A Helical Minibinder Against an Archaeal Thioredoxin

A tryptophan lies in a surface loop of this archaeal thioredoxin, immediately before the cysteine-containing motif that thioredoxins use to reduce disulfides. The binder considered here is a 92-residue minibinder that lays its first and third helices over this tryptophan and the neighbouring loops.

The target sequence is: MSLELIDFSATWCGPCRMQKPIIEELKTKYAKVNFRIVDIDESPDMARTYNIHAVPTLVVLKDGKEVSRFVGVSSKEKLETEIGKYL

The starting design is: QSPNLQAYNRLMQFMDREVQEFIDANHDGEDEYRAAFARARREYRRLKRRLRDPADRRALSDYWRGRKAFAKRYVRRRMREVRRLRRLGLLQ

Predicted complex (target, then binder):
Amino acid sequence: MSLELIDFSATWCGPCRMQKPIIEELKTKYAKVNFRIVDIDESPDMARTYNIHAVPTLVVLKDGKEVSRFVGVSSKEKLETEIGKYL
Amino acid sequence: QSPNLQAYNRLMQFMDREVQEFIDANHDGEDEYRAAFARARREYRRLKRRLRDPADRRALSDYWRGRKAFAKRYVRRRMREVRRLRRLGLLQ
């Protein structure tokens, strides 16, 4: 049983820089969740696999299956609510 | 939220919707491609006009350029796949 949150990002994406500290904070708080930040230009295969065409986009996976996604900068509270559904 | 963040989010959501509708329609033509990105460019310009701070305007321009290039690569790849499937008789 696994829970993962992938933050799809890019270097040209100003809003992605706002998202990153939120992800880092959640990593320290939720040890059982695997948080990843993926650059779409460095990992184009990952972006293709998850049908990513906007950044930031956050994808939540439960046992390897996508259960939700958020397009745009998402607040800590919103992400905590979603993660909480699967903890 | 800052006005710049709101402009990013609106542009991103607008472009996400345009790309998704293009993909769902299985468009493979240059007219539809050009029309979709013309609509996105008009929205970008509309949002940019509402920003007063020159740094905010420059940031939105940088985002637009990167976002557009990314979206165009994605859409072009999809157009090629649709054309391939049609040649094989696997898509109408």
């Amino acid at each position: 049983m696994s829970l993962e949150l992938i933050d799809f990002s890019a270097t040209w994406c100003g809003p992605c820089r706002m998202q990153k500290p939120i992800i880092e904070e959640l990593k320290t708080k939720y040890a059982k969740v695997n948080f990843r930040i993926v650059d779409i230009d460095e990992s184009p295969d990952m972006a293709r696999t998850y049908n990513i065409h906007a950044v930031p986009t956050l994808v939540v996976l439960k046992d390897g299956k996508e259960v939700s996604r958020f397009v745009g900068v998402s607040s800590k509270e919103k992400l905590e609510t979603e993660i909480g559904k699967y903890l | 939220q800052s006005p710049n963040l709101q402009a990013y989010n609106r542009l991103m959501q607008f472009m996400d919707r345009e790309v998704q509708e293009f993909i769902d329609a299985n468009h493979d033509g240059e007219d539809e491609y050009r029309a979709a990105f013309a609509r996105a460019r008009r929205e970008y310009r509309r949002l940019k006009r509402r920003l007063r701070d020159p740094a905010d305007r420059r940031a939105l321009s940088d985002y637009w350029r990167g976002r557009k290039a990314f979206a165009k690569r994605y859409v072009r790849r999809r157009m090629r796949e649709v054309r391939r499937l049609r040649r094989l008789g696997l898509l109408q």

Every structure here is a prediction, and every verdict on binding is computed rather than measured. Each candidate carries one mutation and is compared with the working design, the best so far.

The first candidate, D16Q, alters a helix 1 aspartate that rests against target His53 and hydrogen-bonds to it. Predicted binding is essentially unchanged, and Asp16 stays. The glutamine leans on target Val71 instead, which suggests that the bond to His53 is replaceable.

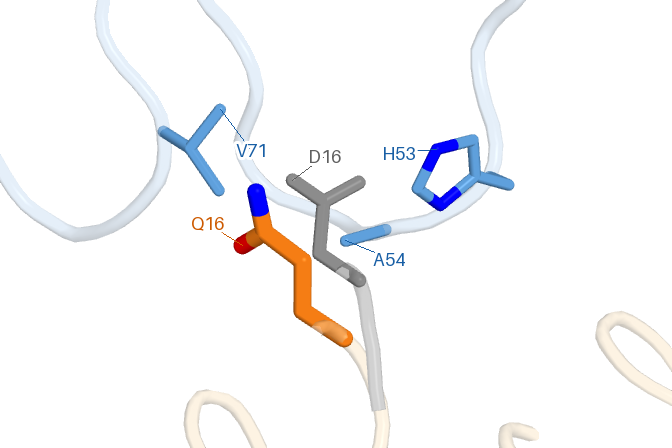
D16Q beside target His53, Ala54 and Val71, with the old side chain gray, the new one orange and target residues blue. Dashes in these pictures mark polar contacts in a single prediction; the text follows the consensus of the predictions, so the two can differ.

R67Q changes a helix 3 arginine that touches target Trp12 and Ala54 and bonds to the backbone of His53. This candidate is expected to be a much stronger binder and becomes the working design. Gln67 keeps those contacts and adds a hydrogen bond to the backbone of target Val55, while binder Asn9 gains one to the backbone of target Val73. An amide can both donate and accept hydrogen bonds, which probably suits this exposed main chain better than arginine, a donor only.

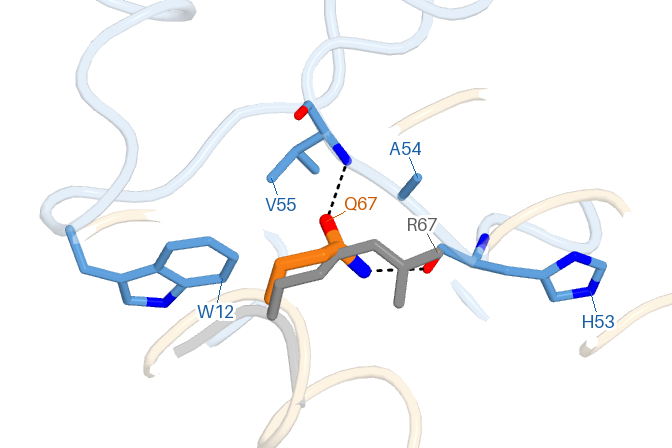
R67Q among target Trp12, His53, Ala54 and Val55.

Y63G removes a helix 3 tyrosine that lies against target Trp12, Cys13 and Pro15 and bonds to the backbone of Val55. Predicted binding is greatly reduced, so Tyr63 remains. The variant cannot be placed reliably on the target. The ring and hydroxyl likely anchor the interface, and glycine may also loosen the helix.

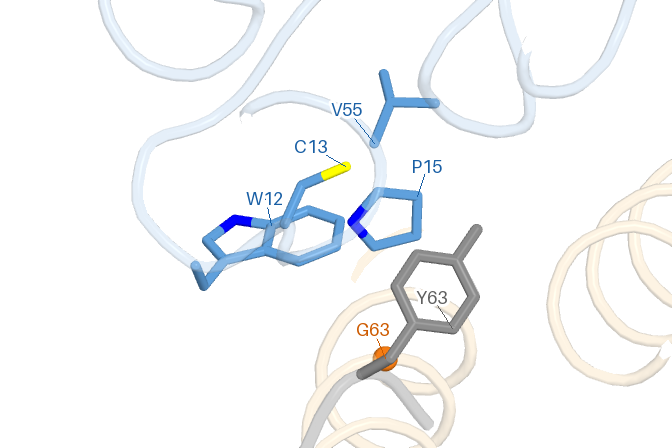
Y63G laid onto the earlier design's pose, with target Trp12, Cys13, Pro15 and Val55.

Farther along helix 3, Y74I replaces a tyrosine that hydrogen-bonds to target Asn51 and touches His53. Predicted binding is improved, and the mutation is carried forward. Ile74 gives up the bond but stays against His53, and binder Phe70 now reaches target Ala54. A smaller aliphatic group may let the helix settle more comfortably on this loop.

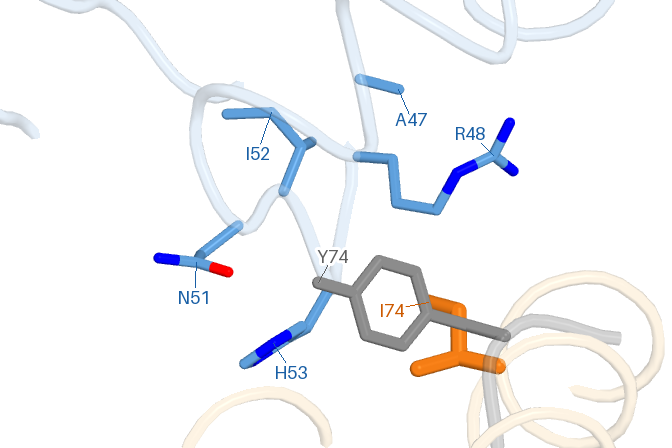
Y74I near target Arg48, Asn51, Ile52 and His53.

L5D puts a charge early in helix 1, where leucine meets target Val73. The candidate is expected to be a weaker binder and is set aside. Asp5 contacts target Met18 instead, and binder Asn9 loses touch with target Gly72. These nonpolar neighbours probably offer a carboxylate little in return for the water it sheds.

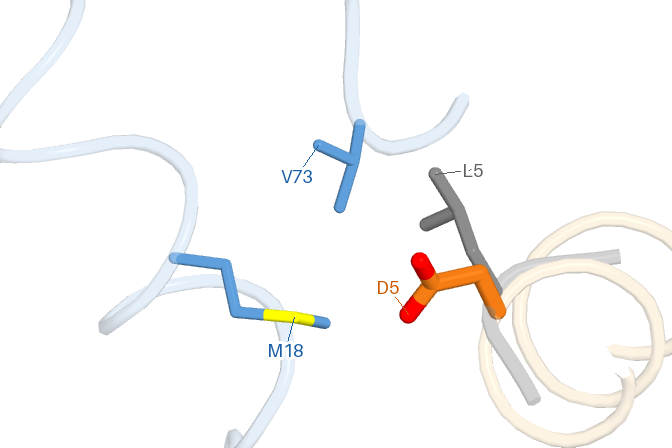
L5D with target Met18 and Val73.

D16Y brings a ring to the aspartate position that now bonds to target His53 and touches Val71. Predicted binding falls sharply, and the aspartate is retained. Tyr16 contacts target His53, Ala54 and Val71 and hydrogen-bonds to Arg69, so the contacts alone do not explain the loss. Its bulk may be hard to accommodate.

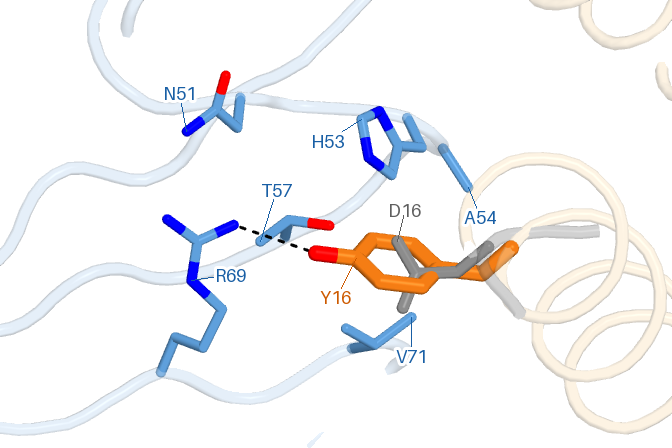
D16Y among target His53, Ala54, Arg69 and Val71.

P3A exchanges a proline at the start of helix 1 that has no consistent contact with the target. Predicted binding holds level, leaving the working design as it is. The alanine likewise finds no lasting partner, presumably because the position lies outside the interface.

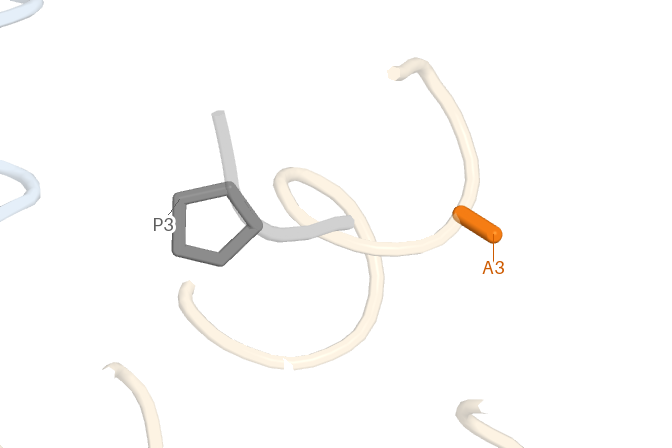
P3A with the old binder laid onto the new pose and no target residue near enough to draw.

M12F enlarges a helix 1 methionine that sits against target Pro15, Val55, Pro56 and Gly72. A weaker binder is expected, and the mutation is dropped. Phe12 picks up target Ala54 and Val71 but leaves Pro15, while binder Gln13 loses its hold on target Val71 and binder Asn9 its contact with target Gly72. The rigid ring seems to push its neighbours off the surface.

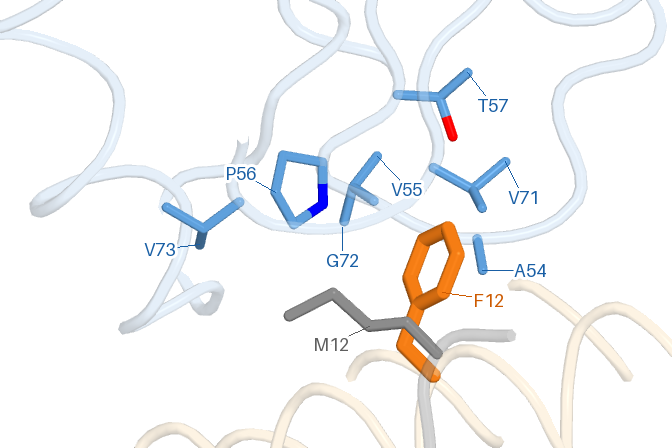
M12F against target Ala54, Val55, Pro56, Val71 and Gly72.

In helix 3, D62S replaces an aspartate that only grazes target Trp12. There is no appreciable change in predicted binding, and Asp62 stays. Serine makes the same glancing contact, so the charge here appears to matter little.

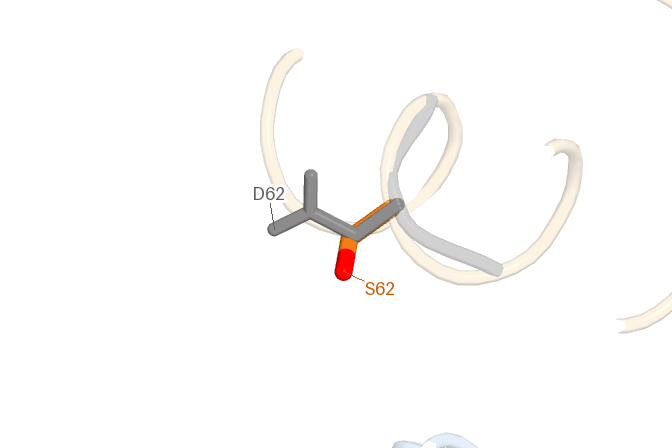
D62S, with no target residue close enough to be shown.

F70Y adds a hydroxyl to the helix 3 ring nestled among target Trp12, Ile40, Ile52, His53 and Ala54. Predicted binding is about the same, so the working design keeps Phe70. Tyrosine preserves these contacts apart from Ala54 and bonds to the backbone of Ile52. That bond may just repay the cost of burying a polar group.

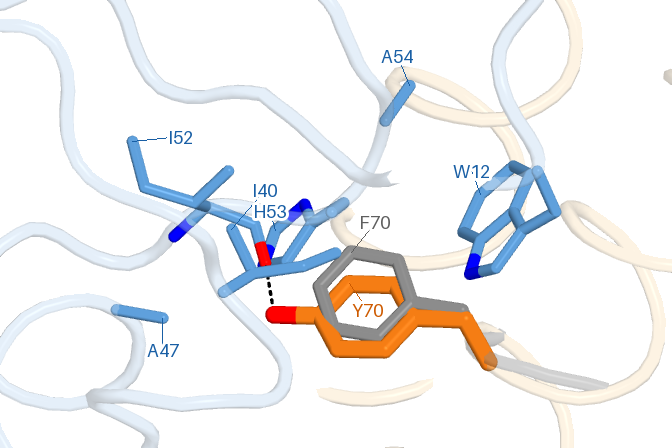
F70Y among target Trp12, Ile40, Ile52, His53 and Ala54.

F70A takes the same ring out of that largely nonpolar cluster. Predicted binding is reduced, and the candidate goes no further. Ala70 reaches only target Trp12. Together with the tyrosine variant, this suggests that the hollow needs filling and that either aromatic ring serves.

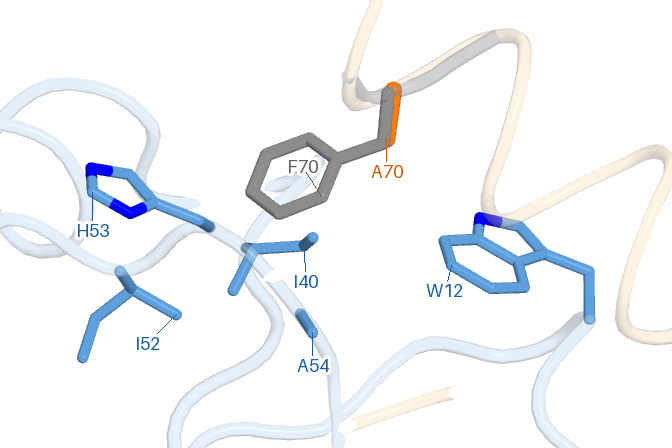
F70A with target Trp12, Ile40, Ile52, His53 and Ala54.

D16T substitutes threonine for the helix 1 aspartate between target His53 and Val71. It is expected to give a weaker binder and is not adopted. Thr16 merely brushes target His53, Ala54 and Val71, and binder Gln13 loses its bond to the Val71 backbone. Since glutamine gives up the His53 bond without penalty, threonine's short, beta-branched shape may be the greater problem.

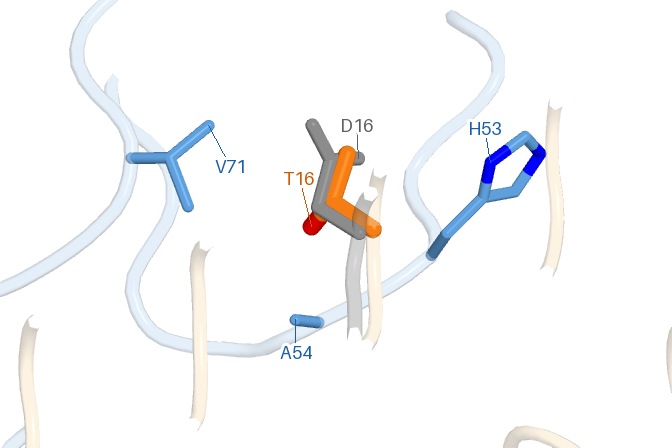
D16T beside target His53, Ala54 and Val71.

I74V trims the helix 3 isoleucine resting on target His53. Predicted binding is little altered, and Ile74 remains. Valine only skims target Ile52 and His53, so the earlier gain here may owe more to removing tyrosine than to close packing by isoleucine.

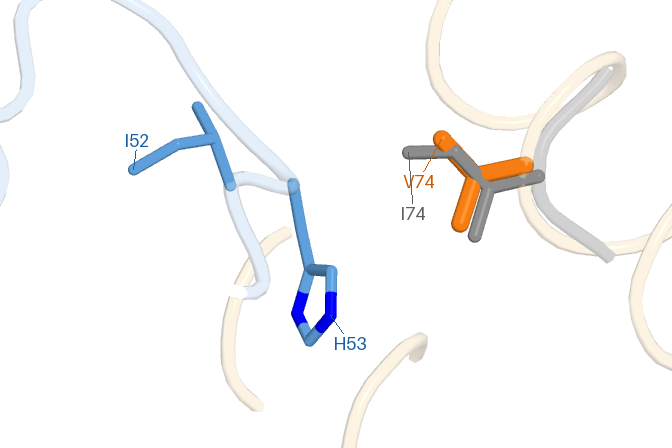
I74V next to target Ile52 and His53.

N9L replaces the helix 1 asparagine that touches target Gly72 and bonds to the backbone of Val73. The mutation reduces predicted binding and is discarded. Leu9 makes faint contact with target Val71 and Gly72, and binder Gln13 also disengages from Val71. Leucine's side chain cannot hydrogen-bond, which probably leaves this part of the helix less firmly positioned.

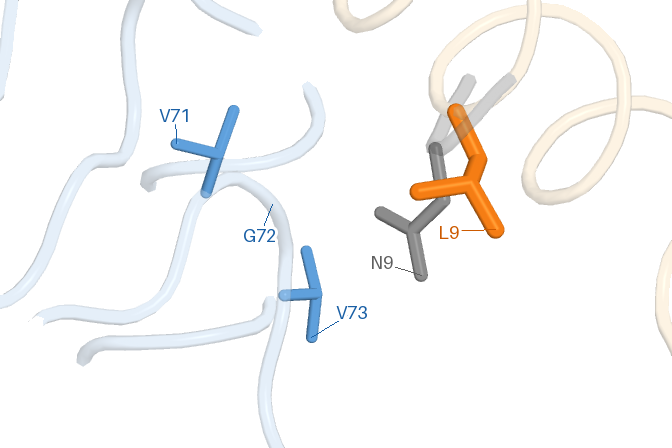
N9L along target Val71, Gly72 and Val73.

Q67M swaps the helix 3 glutamine, which touches target Trp12 and Ala54 and bonds to the His53 and Val55 backbone, for a side chain of similar length. The result is expected to be a weaker binder, so Gln67 is kept. Methionine retains the packing but neither bond, and binder Asp16 loses its own bond to target His53. This supports the inference that the amide matters beyond its size.

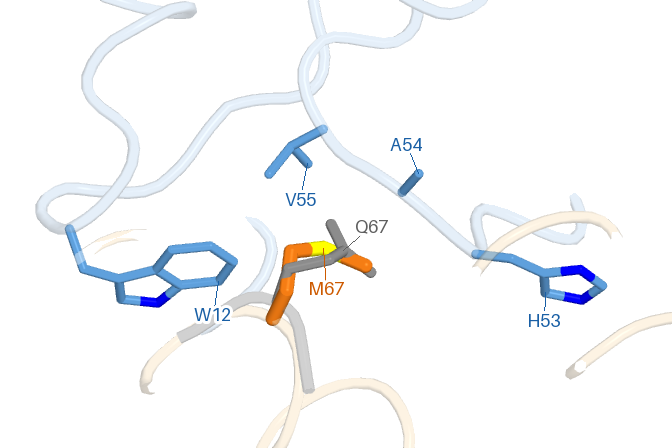
Q67M among target Trp12, His53, Ala54 and Val55.

M12A shortens the helix 1 methionine facing target Pro15, Val55, Pro56 and Gly72. Predicted binding is improved, and this candidate becomes the working design. Ala12 is in only light contact with target Ala54, Val55, Val71 and Gly72, so added packing cannot explain the gain. With alanine ahead of methionine and phenylalanine behind, the likely reading is that space here is tight, though alanine's preference for helices may also help.

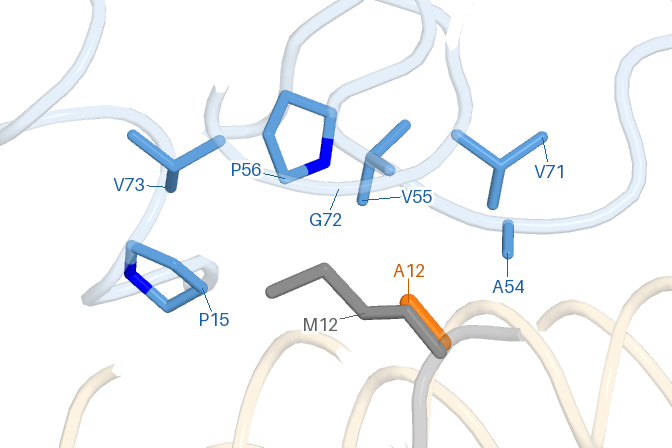
M12A facing target Pro15, Ala54, Val55, Pro56, Val71 and Gly72.

D16Q is tried again in this new setting, where the aspartate still bonds to target His53 and touches Val71. Predicted binding is effectively unchanged, and Asp16 stays. Gln16 now bonds to the backbone of target Asn51, His53 and Ala54, but binder Asn9 loses packing against target Val73, and binder Phe70 against target Ala54. The gains and losses may cancel.

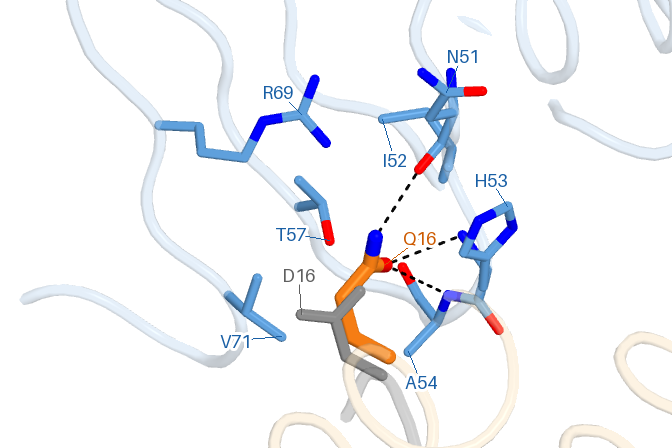
D16Q with target Asn51, His53, Ala54 and Val71.

The best design of the series carries R67Q, Y74I and M12A. Its interface is modelled with confidence, and it is expected to be a much stronger binder than the starting design.

Its sequence is: QSPNLQAYNRLAQFMDREVQEFIDANHDGEDEYRAAFARARREYRRLKRRLRDPADRRALSDYWRGQKAFAKRIVRRRMREVRRLRRLGLLQ

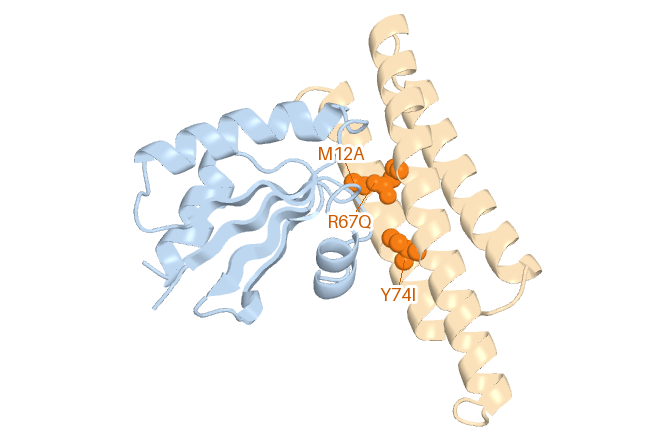
The final complex, with the target pale blue, the binder pale orange and side chains that differ from the start as orange spheres.

The predictions favor a binder that surrounds target Trp12 with aromatic rings and meets the nearby exposed backbone with amides. On binder helix 3, that means tyrosine at 63, glutamine at 67, phenylalanine or tyrosine at 70, and a compact aliphatic residue at 74. Binder Arg73 also forms a salt bridge with target Asp41, though no candidate tests its value. On binder helix 1, the preference is for nonpolar leucine at 5, a hydrogen-bonding asparagine at 9, a small residue at 12, and aspartate or glutamine at 16, with Gln13 free to reach target Val71.

The predictions argue against removing the binder's rings at 63 or 70, replacing its amides at 9 or 67 with nonpolar groups, or placing a carboxylate at 5. They also disfavor bulk at 12, tyrosine or threonine at 16, arginine at 67 and tyrosine at 74. On this surface, a side chain that fits its space and leaves its neighbours seated appears to count for more than one that simply touches more of the target.